Biochemist: A lone tryptophan sits in this site, on a target strand next to a helical surface. The target is a TnsA endonuclease N-terminal domain-containing protein from Paenibacillus: MQKPKIMPRAAKYGNNYWNSDGPKVGMREVTLYSDLEFDHWVSIETNPDVETYCEQYPEISFVQNDELHTSVFDMWLKLRDGTVICREVKYESELNPEDRCNVRTLRQIEAQQIYCKENGVLYEIITDKLLRKSHNELENRLKIISFVKNNPEPKEAPQIYKAVRRERVDLQTLSELLSIPYMLVHDACLWLFYQGLIHLNIDEIIICKRSEAWLRE

The starting design is a 71-residue minibinder: EKITGYVNDDEKLDRAKLLIMLYKKQGFKVVVGILVPPDTDPDDIDNVESMAQELLDDGYIEKYDFLYIDN

Here is the predicted structure of the unmutated complex.
């Protein structure tokens, strides 16, 4: 079991810290050390391709100018296909090499890239530009997390899954077709999306009767 | 659900308030910790306390606490 490094409060001075429980990590407490890291956590917890993750992991050591240094990745994640990814979460402004304030960050990124290449692990930098494309998406993903934390598989989920096709269909139409009340269709589709069995257009609109469901490939 | 933030960062306070309200909309229970660095202006403390008290009174958070920091 991967164990996250616990960061002292001073390590991320000036940031908001978030504590939550992570369904994909067995409901253990997860700590996110900035609002951007929190946004990232919301995206990975509700990404059906992600099997599990660990914040602030792994910690690595490297030698630079004959001195021993350490670095900790912001997030380690394992996809359902077995792919392992180590991620650094940064504002895009923190990556500009012309800003002298970024020298330490860029050196840590270089060390992280080398570690990942040597160990056959994918390396990704995730920025605010990627995470904050859609205001609706954050709200929708929080709704999904809340639902899966508080509810088992809905009884209607298998029946609704059988009716979902490759063509997009809205939730009201599914409700009418199956004679199942909208709220039960809504809840089943949240669960089916979370499990990776269907797509929902959560990036386009707030989840509602006009939301569309379709089969994943 | 717990957020811990600094009393003198208006942008991060505004974002935290937005997220707290979104969490409550989704049925989460939120507790808030407010970090107070040394030599913080008492007016900043009062402003954040008023905001936190409004969130508490309106039912968005379960409680808030102040945490005073030494260097």
């Amino acid at each position: 079991m991967q164990k996250p490094k616990i960061m002292p409060r001073a390590a991320k001075y000036g940031n908001n810290y978030w504590n939550s429980d992570g369904p994909k990590v067995g409901m253990r407490e997860v700590t996110l050390y900035s609002d951007l890291e929190f946004d990232h956590w919301v995206s990975i917890e509700t990404n059906p391709d992600v099997e599990t993750y660990c914040e602030q992991y792994p910690e690595i050591s490297f030698v630079q100018n004959d001195e021993l240094h350490t670095s900790v990745f912001d997030m380690w994640l394992k996809l359902r296909d077995g792919t392992v990814i180590c991620r650094e979460v940064k504002y895009e402004s923190e990556l500009n090499p012309e800003d002298r304030c970024n020298v330490r960050t860029l050196r840590q990124i270089e060390a992280q890239q080398i570690y990942c290449k040597e160990n056959g692990v994918l390396y990704e930098i995730i920025t605010d530009k990627l995470l904050r494309k859609s205001h609706n998406e954050l709200e929708n993903r929080l709704k999904i997390i809340s639902f899966v934390k508080n509810n088992p598989e809905p009884k209607e989920a298998p029946q609704i899954y059988k009716a979902v096709r490759r063509e997009r269909v809205d939730l009201q139409t599914l409700s009418e077709l199956l004679s199942i009340p909208y709220m039960l269709v809504h809840d089943a589709c949240l669960w089916l999306f979370y499990q990776g069995l269907i797509h929902l257009n959560i990036d386009e609109i707030i989840i509602c009767k006009r939301s569309e469901a379709w089969l994943r490939e | 659900e717990k957020i811990t933030g600094y009393v003198n960062d208006d942008e991060k306070l505004d974002r935290a308030k937005l997220l707290i309200m979104l969490y409550k909309k989704q049925g989460f229970k939120v507790v808030v910790g407010i970090l107070v660095p040394p030599d913080t202006d008492p007016d900043d403390i009062d402003n954040v306390e008023s905001m936190a008290q409004e969130l508490l009174d309106d039912g968005y958070i379960e409680k808030y606490d102040f945490l005073y920091i030494d260097n």

Structural biologist: All the structures and binding outcomes here are computed, and none is measured. Each design is compared with the baseline, the best one so far.

Biochemist: In the binder's first helix, Tyr23 rests against target Trp18, Phe38 and Leu142. Does tyrosine 23 to leucine favour or disfavour binding?

Structural biologist: It strongly favours predicted binding and becomes the baseline. Leucine meets the same three residues, so this hydrophobic patch probably suits a smaller side chain without a hydroxyl.

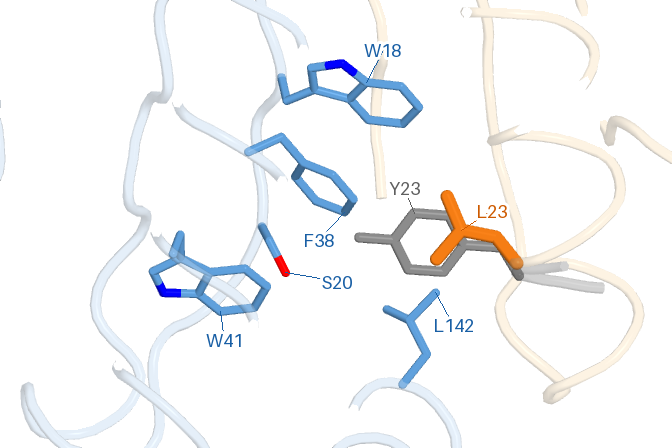
Tyrosine 23 to leucine, old side chain gray and new orange, with target residues including Trp18, Phe38 and Leu142 in blue. Only one of the repeated predictions is pictured each time, with dashes for its possible hydrogen bonds; some don't hold up in repeat predictions, and the text doesn't count them.

Biochemist: The binder's loop residue Asp9 has no stable target contact. What happens with aspartate 9 to alanine?

Structural biologist: Predicted binding stays put, as does the baseline. Alanine finds no partner either, which may explain the indifference, although contacts shift along the binder's first strand.

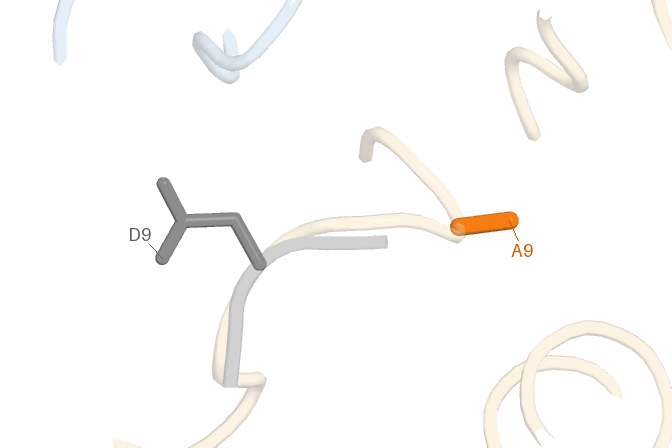
Aspartate 9 to alanine, with the old binder overlaid on the new pose.

Biochemist: The binder's helical Gln26 lies against target Leu142 and Lys143, with a backbone hydrogen bond to Ser146. Would glutamine 26 to arginine hurt or help the grip?

Structural biologist: It is predicted to weaken it greatly and is dropped. Arginine keeps those contacts and adds a salt bridge to target Glu139, but brings positive charge close to Lys143. Repulsion or bulk may outweigh the new pairing.

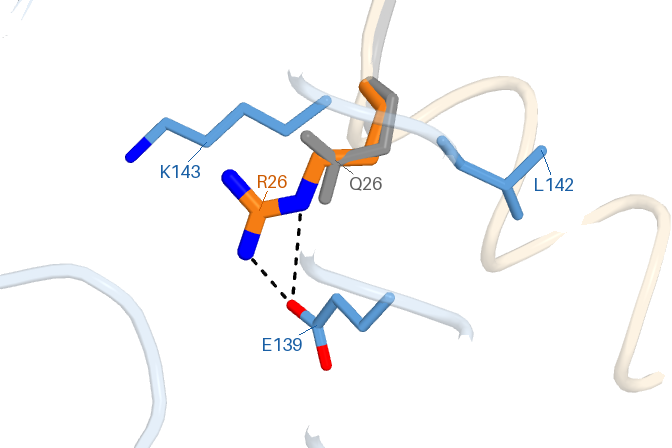
Glutamine 26 to arginine beside target Glu139, Leu142 and Lys143.

Biochemist: At the binder's tip, Glu1 hydrogen-bonds to target Ser20 and forms a salt bridge with Lys149. How does glutamate 1 to asparagine compare with the baseline?

Structural biologist: It is a predicted improvement and is carried forward. Asparagine bonds to target Ser146 instead. The adjoining strand resettles: binder Ile3 trades target Asn16 and Trp18 for Ser20 and Phe38, and binder Thr4 replaces Lys2 in pairing with target Asn19. The gain may come from this seating, though a similar shift brings none with alanine at binder position 9.

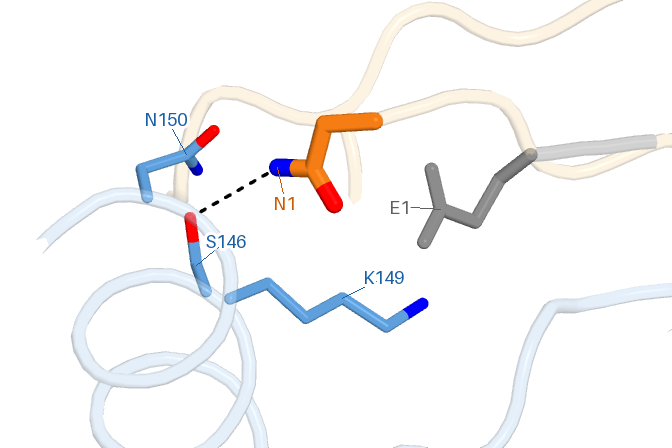
Glutamate 1 to asparagine, overlaid on the new pose near target Ser146, Lys149 and Asn150.

Biochemist: With binder Ile3 now against target Ser20 and Phe38, what is the expected effect of isoleucine 3 to valine?

Structural biologist: Essentially no effect is expected, so isoleucine stays. Valine touches target Trp18 instead, and another branched hydrophobic residue apparently serves about as well.

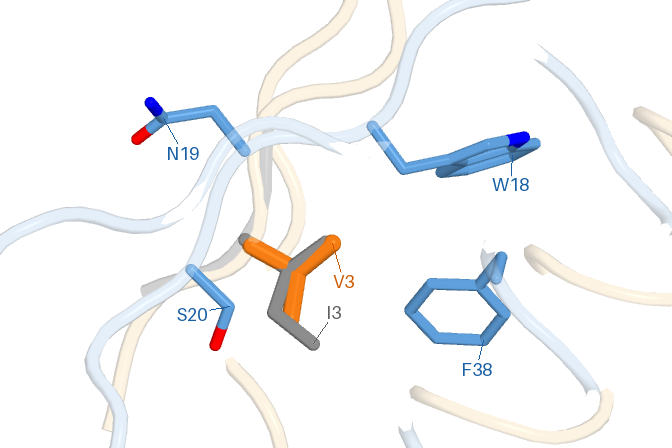
Isoleucine 3 to valine among target Trp18, Asn19, Ser20 and Phe38.

Biochemist: Pro37, in a binder loop, leans on target Tyr13. Is proline 37 to tyrosine enhancing, neutral or detrimental?

Structural biologist: Neutral for modelled affinity, so the baseline stands. Tyrosine touches target Ala10 and Tyr13 and hydrogen-bonds to the Arg9 backbone. Binder Lys12 loses its bond to target Asn15, perhaps offsetting that.

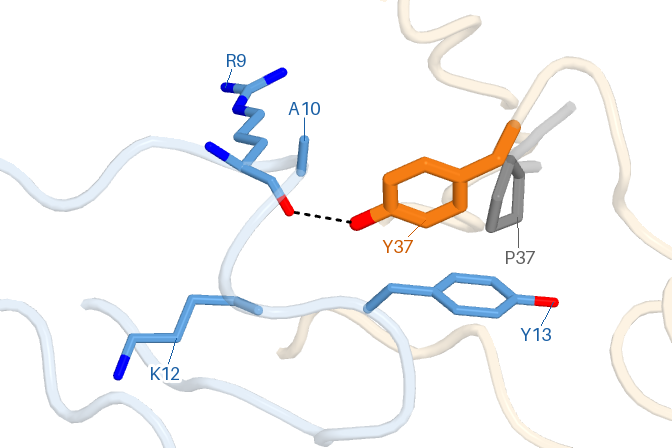
Proline 37 to tyrosine beside target Arg9, Ala10, Lys12 and Tyr13.

Biochemist: The binder's loop residue Leu13 has no lasting partner on the target. Does leucine 13 to glutamine favour or disfavour binding?

Structural biologist: Neither, by prediction, and leucine stays. Glutamine also makes no lasting contact, which probably explains why its polarity matters little here.

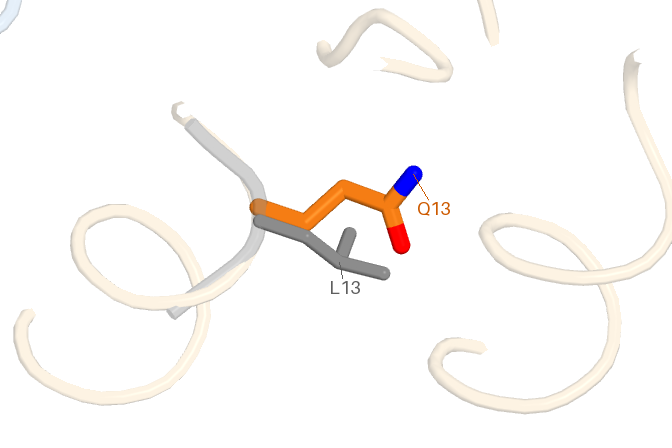
Leucine 13 to glutamine, with no target residue close enough to draw.

Biochemist: Back on the binder's first strand, where Ile3 meets target Ser20 and Phe38, what happens with isoleucine 3 to lysine?

Structural biologist: Predicted binding decreases sharply, and the design is set aside. Lysine holds no contact, backbone bonds to target Tyr17 and Asn19 disappear, and binder Asn1 lets go of target Ser146. A charge seems to suit this hydrophobic spot poorly, unsettling the strand pairing.

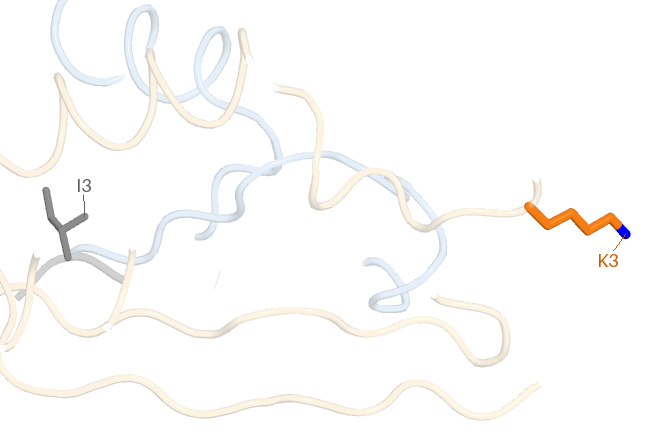
Isoleucine 3 to lysine, with the old binder overlaid on the new pose.

Biochemist: On that strand, binder Thr4 pairs with target Asn19 and binder Gly5 grazes target Tyr17 and Trp18. Binder Asp9 now touches target Gly14. How would threonine 4 to isoleucine, glycine 5 to alanine and aspartate 9 to glycine together affect the grip?

Structural biologist: It is predicted to hold steady, and none is kept. Isoleucine retains the backbone bond and leans on target Asn19, alanine reaches Trp18, and glycine loses the loop contact. Small gains and losses may cancel.

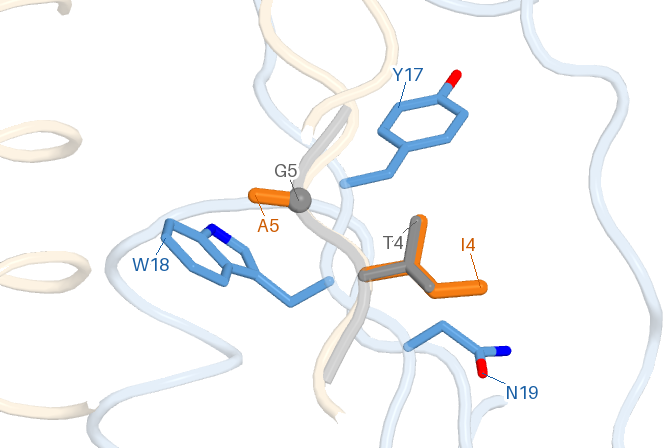
Threonine 4 to isoleucine and glycine 5 to alanine, opposite target Tyr17, Trp18 and Asn19.

Biochemist: Just past the binder's first helix, Gly27 only brushes target Ser146. How does glycine 27 to threonine compare with the baseline?

Structural biologist: It is a large predicted step backward, so glycine stays. The complex cannot be modelled reliably, so contacts offer no explanation. Glycine often adopts backbone angles at helix ends that threonine tolerates poorly, which may apply here.

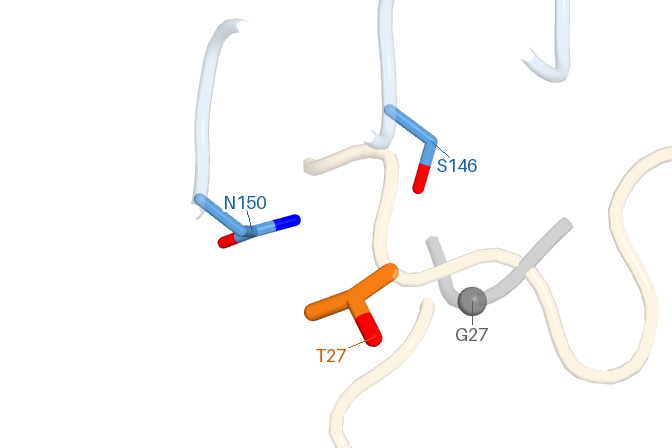
Glycine 27 to threonine near target Ser146 and Asn150.

Biochemist: Binder Asn1 bonds to target Ser146, binder Ile3 meets target Ser20 and Phe38, and the binder's loop Lys12 bonds to target Gly14, Asn15 and Asn16. What is expected from asparagine 1 to aspartate, isoleucine 3 to glutamine and lysine 12 to tyrosine together?

Structural biologist: They are expected to diminish binding greatly and are dropped. Aspartate has no stable partner, glutamine bonds to target Ser20 while touching Phe38, and tyrosine merely rests on Gly14. Lost hydrogen bonds and a polar residue at position 3 are plausible causes, but they cannot be separated.

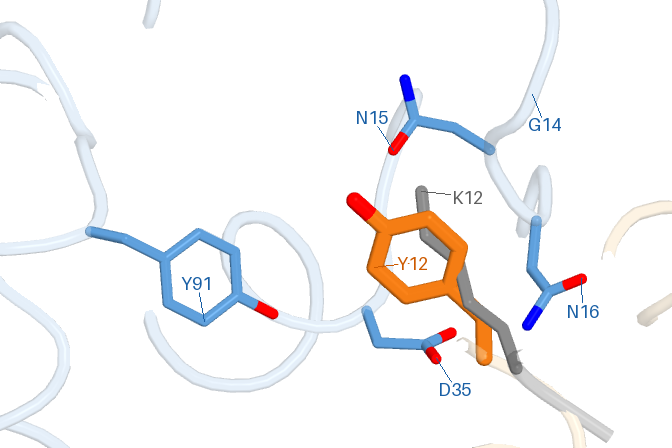
Lysine 12 to tyrosine near target Gly14, Asn15, Asn16 and Asp35.

Biochemist: Leu67, on the binder's third strand, scarcely reaches target Arg9. How would you classify leucine 67 to isoleucine?

Structural biologist: Neutral for computed affinity, leaving the baseline unchanged. Isoleucine does settle against Arg9, but that contact seems too peripheral to matter.

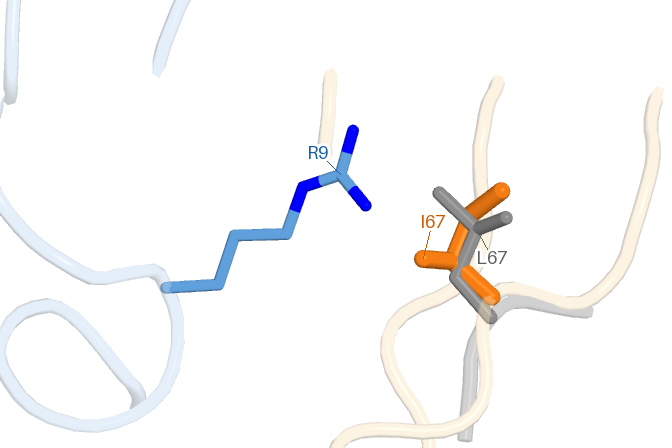
Leucine 67 to isoleucine beside target Arg9.

Biochemist: In the binder's first helix, Ala16 and Leu19 both touch target Trp18, and the leucine also meets Asp35 and Phe38. Binder Gln26 contacts target Leu142, Lys143 and Ser146. Do alanine 16 to serine, leucine 19 to alanine and glutamine 26 to valine together favour or disfavour binding?

Structural biologist: They strongly disfavour predicted binding and are not kept. Serine bonds to target Asn16 and valine preserves the glutamine's contacts, but alanine loses all of the leucine's. That missing hydrophobic packing is a likely cause, though no design isolates it.

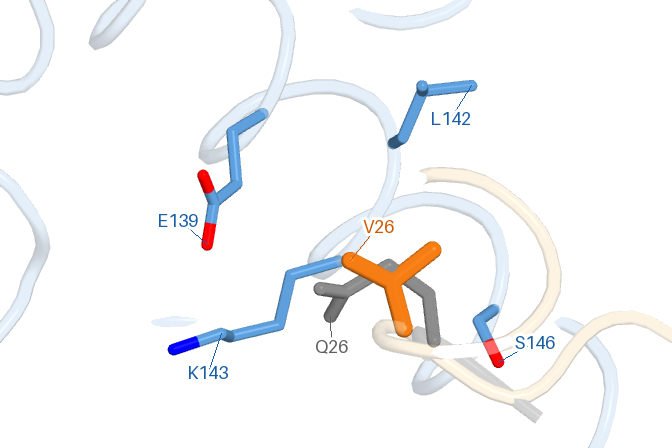
Glutamine 26 to valine among target Glu139, Leu142, Lys143 and Ser146.

Biochemist: In the binder's loops, Asp9 touches target Gly14, Leu13 has no partner, and Pro37 meets target Tyr13. What happens with aspartate 9 to proline, leucine 13 to glutamine and proline 37 to tyrosine together?

Structural biologist: Predicted binding increases, and all three enter the baseline. Proline makes no stable contact, glutamine now bonds to target Asn16, and tyrosine bonds to the target's Arg9 backbone and lies against its Lys12. The latter two substitutions are each neutral alone, so proline may shape the loop to bring glutamine into play. Proline never appears alone, however, so the credit belongs to the combination.

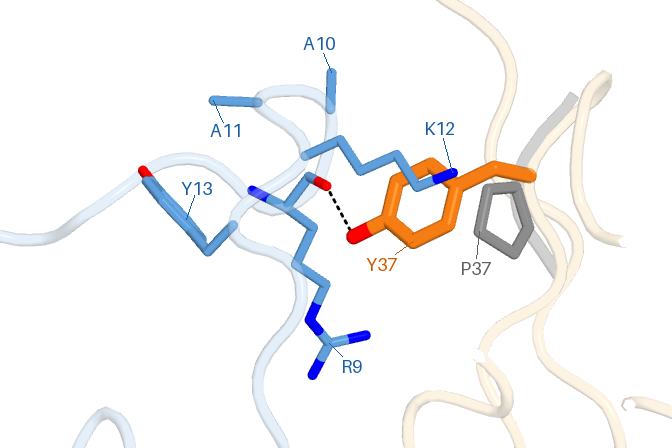
Proline 37 to tyrosine along the target loop from Arg9 to Tyr13.

Biochemist: Binder Asn1 still bonds to target Ser146. Is asparagine 1 to histidine enhancing, neutral or detrimental?

Structural biologist: Neutral in the prediction, so asparagine stays. Histidine instead rests on target Lys149 and bonds to its backbone, apparently an even trade.

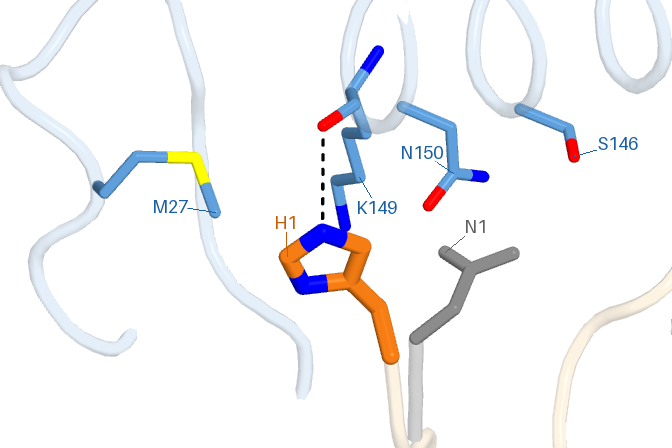
Asparagine 1 to histidine near target Ser146, Lys149 and Asn150.

Biochemist: Which design ranks best overall?

Structural biologist: The one combining tyrosine 23 to leucine, glutamate 1 to asparagine, aspartate 9 to proline, leucine 13 to glutamine and proline 37 to tyrosine. It is predicted to bind far better than the start, with a confidently modelled interface: NKITGYVNPDEKQDRAKLLIMLLKKQGFKVVVGILVYPDTDPDDIDNVESMAQELLDDGYIEKYDFLYIDN

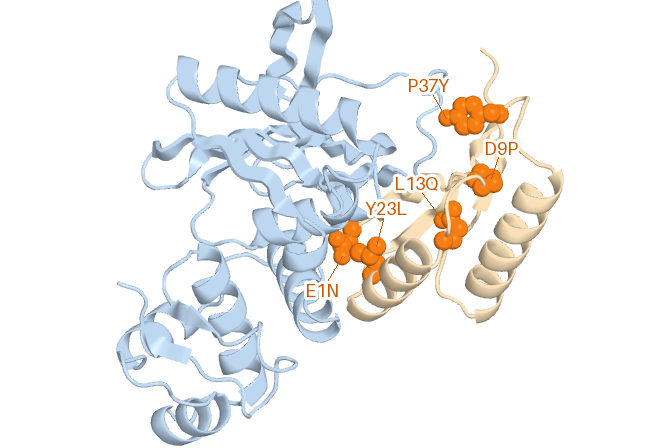
The final complex, target pale blue and binder pale orange, with side chains that differ from the start as orange spheres.

Biochemist: So what does this target want from a binder?

Structural biologist: The predictions favour a helix with a compact hydrophobic face, where binder Ala16, Leu19 and Leu23 cover the patch formed by target Trp18, Phe38 and Leu142. Alongside, binder Arg15 and Lys25 pair with target Asp39 and Glu139, though no substitution probes them. The binder's first strand pairs with the backbone of target Tyr17 and Asn19 and does best with isoleucine or valine at position 3. Asparagine or histidine suits binder position 1, and Pro9, Gln13 and Tyr37 help as a set.

On the binder, the predictions disfavour tyrosine at 23, lysine at 3, arginine in place of Gln26 and threonine in place of Gly27. Shrinking Leu19 also looks risky, while an extra contact at the rim does little by itself.